# Nanobody design against a Bacteroidota ABM domain-containing protein

Target sequence: MYTHIVSFKVKEGEGITFVELQKFEELTEAKPAGLDHFHIFKDRNEKNRYFLVEYWNSKEDKDRVESSKEHHLFHEHRKLIIDQKYETYECDVII

Starting nanobody, numbered sequentially along the chain: QVQLVESGGGLVQPGRSLRLSCAASGYISSDALWAWYRQAPGKQRELVASIFGSGVTTYADSVKGRFTISRDNGKNTVYLQMNSLKPEDTAVYYCNVNPKDYWGQGTQVTVSS

Predicted starting complex, target first:
């Protein structure tokens, strides 16, 4: 199972909006093919720091969804509520 | 198939207000994400404002505090109230709905002395 992890700094006051936007992607009629599940974590210490952890059936599935027009439009909405500096990690599930 | 029709554009002086409307000709889910985009001559289309099914809204920094997006669930219509208009707000404004990526044909807004 392929895991994609992203660390975001969300703009002040946009935490609820960030969660709504991420949930919108999963709750649409066309759930991204190959996304098994995801979690959103809020850092207990750093204000406005969030982590998105996505579990994909394969890297190929994640790459296909990321190149889609629907995903690009989703990113336009996210850009309004996050700082543009973020970190990503690409992982395999070991256990 | 759904069609989106924008209206309410026009020529106005700086500091004035306009209200744009976007009406859908067919069924739009209550969970849909409605958005306004704009495109100025020679520029890339940019997201201006959006509203989720929950009523949560987003705004571009350039319009925050001046523009308000709202939704009329009973009329299948979304609005953009544009206050304190500036020359840099001059653009064609497009309505967009997701999922399914429906787009309208656009309405021109011109802010000029």
């Amino acid at each position: 199972m392929y895991t994609h992890i992203v660390s975001f700094k969300v703009k002040e006051g946009e935490g609820i909006t960030f969660v709504e936007l991420q949930k919108f992607e999963e709750l649409t009629e066309a759930k991204p093919a190959g996304l098994d599940h995801f979690h959103i974590f809020k850092d207990r210490n750093e204000k406005n720091r969030y982590f998105l952890v996505e579990y994909w059936n394969s890297k190929e599935d994640k790459d296909r969804v990321e190149s889609s027009k629907e995903h690009h439009l989703f990113h336009e909405h996210r850009k309004l509520i996050i700082d543009q500096k973020y970190e990503t990690y690409e992982c395999d599930v070991i256990i | 198939q759904v069609q989106l029709v924008e209206s309410g554009g026009g020529l106005v002086q700086p500091g004035r207000s306009l209200r744009l409307s976007c009406a859908a000709s067919g069924y739009i889910s209550s969970d849909a994400l409605w958005a306004w985009y704009r495109q100025a001559p020679g520029k890339q289309r940019e997201l201006v404002a959006s509203i989720f099914g929950s009523g949560v809204t987003t705004y571009a920094d350039s319009v925050k505090g001046r523009f308000t997006i709202s939704r009329d669930n009973g009329k299948n219509t979304v609005y953009l109230q544009m206050n304190s208009l500036k020359p840099e707000d001059t653009a064609v404004y497009y309505c967009n709905v997701n999922p399914k990526d429906y787009w309208g044909q656009g309405t021109q807004v011109t802010v000029s002395s």

All structures and binding outcomes here are computed, and none has been measured.

## The binder's CDR loops

In silico, the D31A/T57Y variant's affinity is on par with the starting design, which serves as the template. Binder position 31 in CDR1 only grazes target Phe24, and position 57 in CDR2 only grazes target Thr17, both before and after the edits. Neither appears to contribute much here, and the template is unchanged.

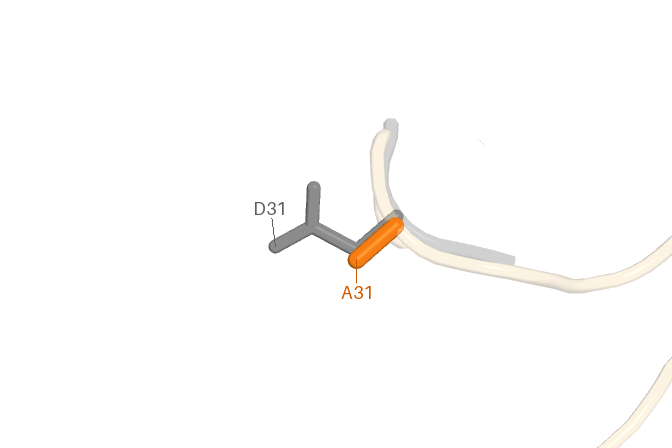
Close-up of D31A, with the old side chain gray and the new one orange; target residues are blue in close-ups, but none is near enough to be drawn here. These views use one predicted model apiece and draw its polar contacts as dashes; the discussion ignores those that don't recur across predictions.

Our calculations indicate that S50D/D101E is roughly neutral toward complex formation. In the binder's CDR2, Asp50 hydrogen-bonds to and rests against target His77, which Ser50 hardly reached. In CDR3, Glu101 lies against target Lys69 and Leu73 but lacks Asp101's salt bridge to Lys69. Gain and loss may cancel, and neither edit is kept.

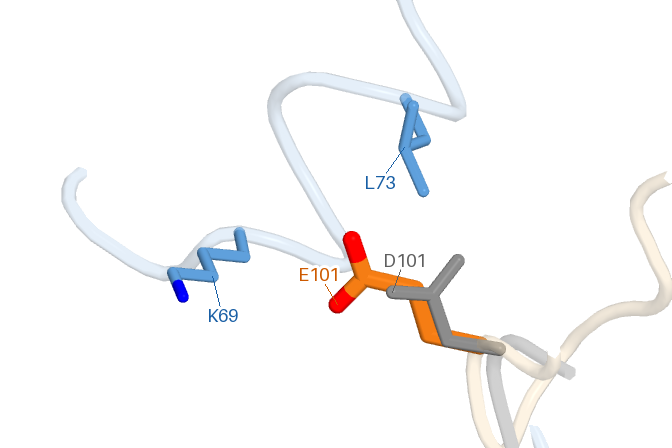
D101E with target Lys69 and Leu73.

The predicted binding verdict for F52G/D101S is a decline, and the variant has no reliable pose. In the template, binder Phe52 in CDR2 covers target Glu20, Leu21 and Phe24, while Asp101 pairs with target Lys69. The edits remove both a hydrophobic ring and a charge, so either loss could be responsible.

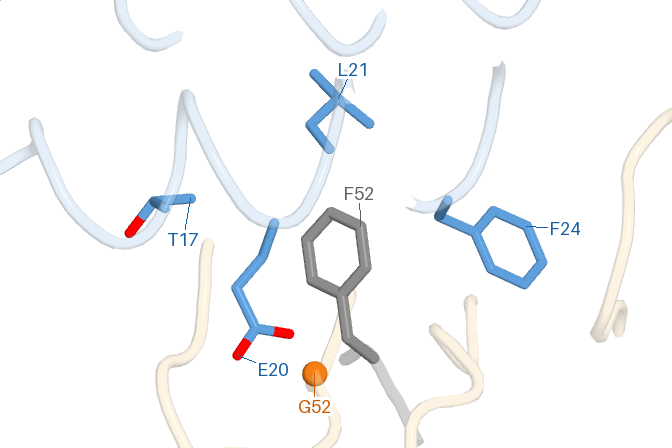
F52G with target Thr17, Glu20, Leu21 and Phe24.

In silico, T58V/Y59R improves affinity over the template. Binder Thr58 in CDR2 only skimmed target Thr17, Leu80 and Ile81, whereas Val58 settles against Leu80 and Ile81. Exchanging a hydroxyl for a methyl plausibly suits these aliphatic side chains. Binder position 59 remains at the edge of Leu80 as either Tyr or Arg. The edits' separate effects are unknown, and both are carried into the new template.

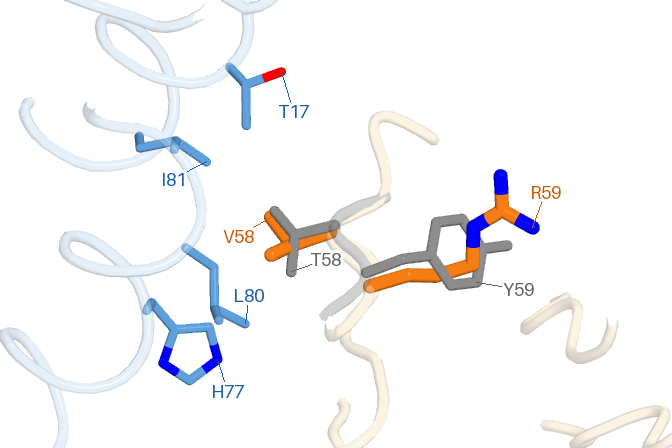
T58V/Y59R with target Thr17, His77, Leu80 and Ile81.

## Around target Phe24 and His77

Our calculations indicate that F52K/N98K strongly disfavors complex formation. Binder Phe52 and the CDR3 residue Asn98 both rest on target Phe24 in the template. Placing two lysines beside this ring may bury charge without a partner, although the variant yields no dependable pose in which to check.

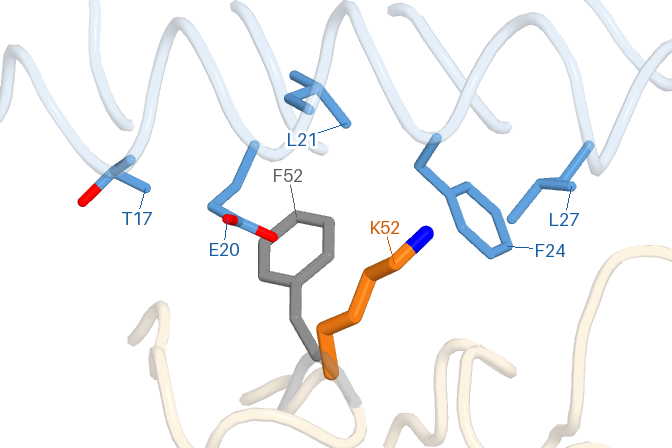
F52K, with the variant laid onto the earlier design's pose, beside target Thr17, Glu20, Leu21, Phe24 and Leu27.

For D31V/P99W, the predicted binding verdict is steady. Binder Val31 stays as peripheral as Asp31. In CDR3, Pro99 lay against target Phe24, while Trp99 spreads across Leu21, Phe24, Glu25, Glu70, Leu73, Phe74 and His77 and hydrogen-bonds to His77. The contacts do not explain why this broader footprint brings no gain. The template keeps Asp31 and Pro99.

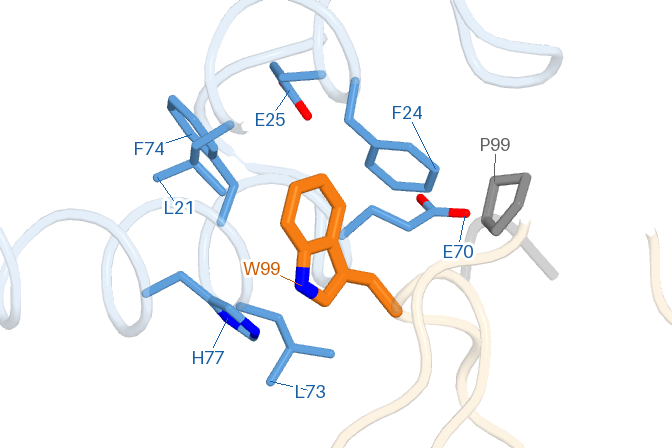
P99W, with the old binder laid onto the new pose, among target Leu21, Phe24, Glu25, Glu70, Leu73, Phe74 and His77.

In silico, the S50A/N98K variant's affinity falls far below the template's, and its pose is uncertain. In the current template, binder Ser50 hydrogen-bonds to target His77, which alanine's side chain cannot do. Lys98 again replaces the asparagine next to target Phe24. Its presence in two large declines makes it suspect, but it is never tested alone.

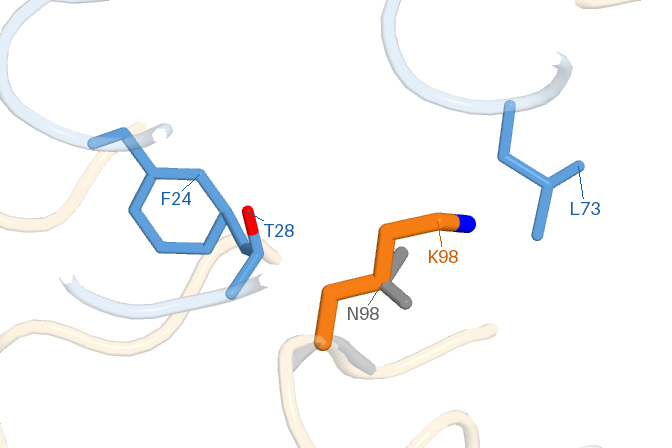
N98K, with the variant laid onto the earlier design's pose, beside target Phe24, Thr28 and Leu73.

Our calculations indicate that V56H/P99S has little effect on complex formation. His56 in the binder's CDR2 loosens the packing that Val56 had on target Thr17 and Glu20. Binder Ser99 trades proline's contact with target Phe24 for one with Leu73 and a hydrogen bond to His77. Binder Phe52 also shifts from Phe24 toward Thr17. These exchanges seem to balance, and the template stands.

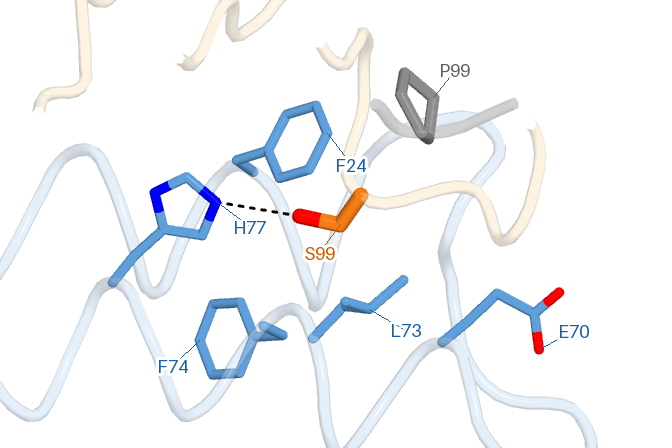
P99S, with the old binder laid onto the new pose, among target Phe24, Glu70, Leu73, Phe74 and His77.

The predicted binding verdict for S50V/S54R is much worse, with no settled pose. Two of the binder's CDR2 hydroxyls disappear together: that of Ser50, bonded to target His77, and that of Ser54, bonded to target Glu20. Valine cannot replace the first bond. Arginine could in principle pair with a glutamate, but may be too long for this site.

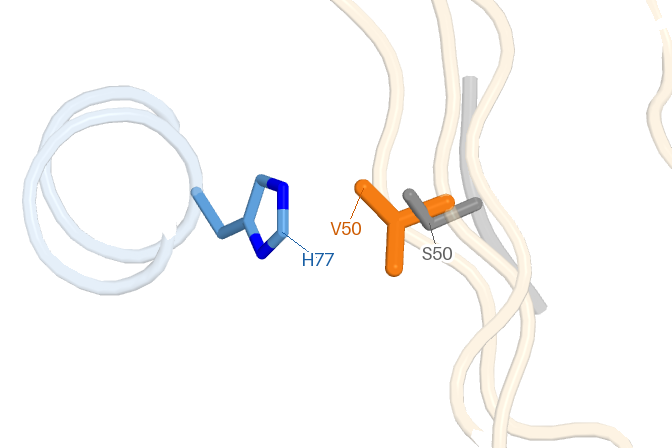
S50V with target His77.

In silico, D31Y/L33K lowers affinity relative to the template. Binder Tyr31 still only brushes target Phe24. Lys33 in CDR1 lies against target Phe24 and His77 as Leu33 did, but brings a charge to a spot that probably prefers hydrocarbon. Binder Phe52 and Ser54 also lose their hold on target Glu20, which may add to the cost.

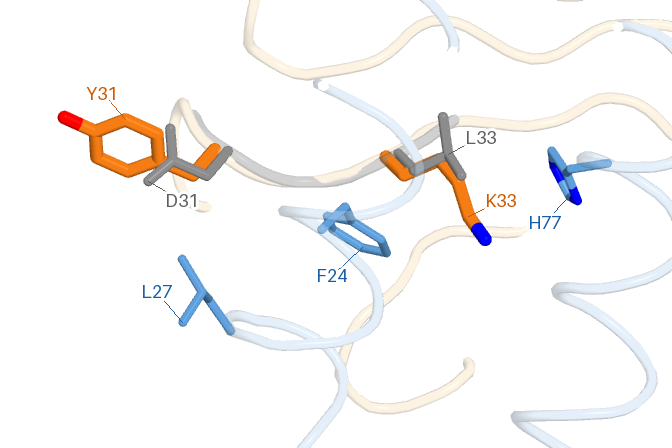
D31Y/L33K with target Phe24, Leu27 and His77.

## CDR2, CDR3 and the target's helices

Our calculations indicate that V58T/N98G is about neutral toward complex formation. Binder Thr58 returns to a loose contact with target Thr17, Leu80 and Ile81, and Gly98 gives up most of the contact with target Phe24. A new hydrogen bond from binder framework Tyr37 to target Glu76 may compensate. Neither Val58 nor Asn98 looks indispensable, though both stay in the template.

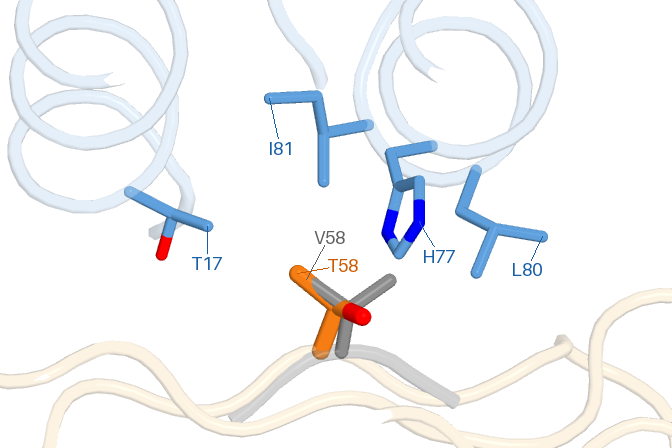
V58T with target Thr17, His77, Leu80 and Ile81.

For F52S/P99R, the predicted binding verdict is a large improvement. Binder Ser52 has no lasting contact where Phe52 covered target Glu20, Leu21 and Phe24. Binder Arg99 keeps proline's contact with Phe24, extends to Ala30, Glu70, Leu73 and Phe74, and forms a salt bridge with Glu25. Arginine plausibly fits because its long stem can lie on hydrophobic residues while its tip reaches an acid.

Elsewhere, binder Tyr37 hydrogen-bonds to target Glu76 and His77, binder Asp31 meets target Thr28, and binder Asp61 loses its salt bridge to target Lys11. The contacts point toward Arg99, but the edits are not separated, and both enter the template.

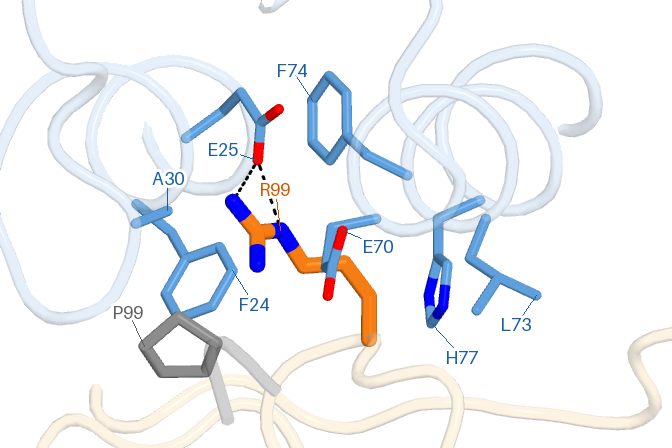
P99R, with the old binder laid onto the new pose, among target Phe24, Glu25, Ala30, Glu70, Leu73, Phe74 and His77.

In silico, the S50N/S54T variant's affinity declines relative to this template. Binder Asn50 keeps the hydrogen bond to target His77, and Thr54 keeps the one to target Glu20. However, the binder's Asp31, Tyr37 and Arg99 lose contact with the target's Thr28, Glu76 and Ala30, respectively. The slightly larger side chains may shift how the binder sits.

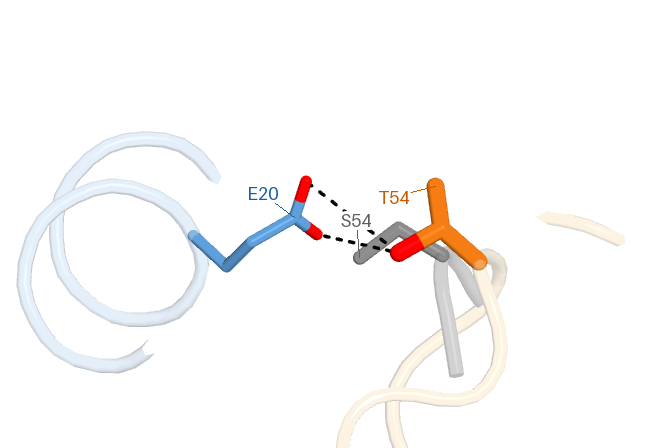
S54T with target Glu20.

Our calculations indicate that R99W/D101N strongly disfavors complex formation. Binder Trp99 packs widely, including on target Phe24, Leu73 and Phe74, and hydrogen-bonds to His77, but cannot form arginine's salt bridge with Glu25. Binder Asn101 rests on target Lys69 much as Asp101 does in this template. Binder Tyr37 loses its bonds to target Glu76 and His77. Broad aromatic contact seems a poor substitute for the charge pair, although Asn101 may share the blame.

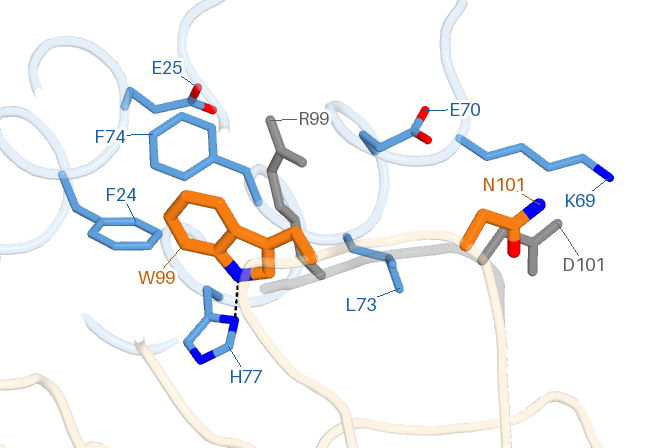
R99W/D101N with target Phe24, Glu25, Lys69, Glu70, Leu73, Phe74 and His77.

The predicted binding verdict for D31N/R99F is a steep decline. Binder Phe99 lies on target Phe24, Leu73, Phe74 and His77, again without the Glu25 salt bridge. Binder Asn31 leaves target Thr28 and only grazes Phe24, and the bond from binder Tyr37 to target Glu76 is lost. Together with the tryptophan variant, this suggests that position 99 benefits from positive charge as well as packing.

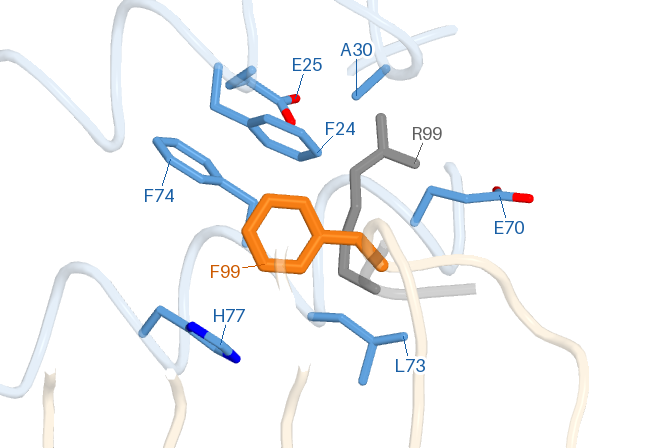
R99F with target Phe24, Glu25, Ala30, Glu70, Leu73, Phe74 and His77.

In silico, S29D/S52L raises affinity above the template's. In CDR1, binder Ser29 was at the fringe of target Glu29, and Asp29 makes no stable contact. Binder Leu52 covers target Glu20, Leu21 and Phe24, the surface that Ser52 left open, and binder Leu33 gains contact with Leu21. This packing plausibly outweighs the loss of binder Ser54's hydrogen bond to Glu20 and Asp31's contact with Thr28. Both edits are kept.

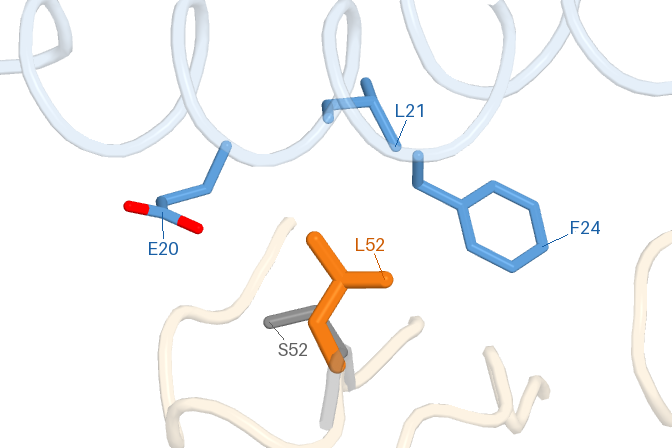
S52L with target Glu20, Leu21 and Phe24.

## The complex as a whole

The best design overall carries S29D/F52L/T58V/Y59R/P99R relative to the start. It is predicted to bind far better, with a confidently modelled interface.

Final sequence: QVQLVESGGGLVQPGRSLRLSCAASGYIDSDALWAWYRQAPGKQRELVASILGSGVTVRADSVKGRFTISRDNGKNTVYLQMNSLKPEDTAVYYCNVNRKDYWGQGTQVTVSS

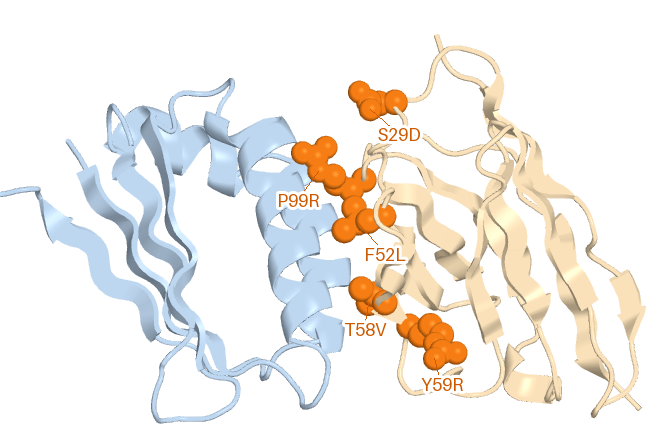
The whole final complex, with the target pale blue, the binder pale orange and the side chains that differ from the start as orange spheres.

## What the target wants

The predictions favor hydrophobic cover for the target's helical face, with polar partners around it. Binder Leu33 and Leu52 cover target Leu21 and Phe24, binder Leu47 and Val58 meet target Leu80, and binder Val56 rests on target Thr17 and Glu20. At binder position 99, they favor a long, positively charged side chain. In the final model, Arg99 lies along target Phe24, Leu73 and Phe74 and forms salt bridges with Glu25 and Glu29.

The favored polar partners are a small hydrogen-bonding residue at binder position 50 for target His77, Tyr37 for target Glu76 and His77, and Asp101 for target Lys69. Binder position 31 tolerates several side chains while it only grazes the target.

The predictions argue against lysine at binder positions 33, 52 and 98, beside target Phe24. They also argue against a nonpolar residue at 50, enlarging Ser50 and Ser54 together, and exchanging Arg99 for an aromatic ring. Because every variant pairs two edits, these single-position preferences remain inferences.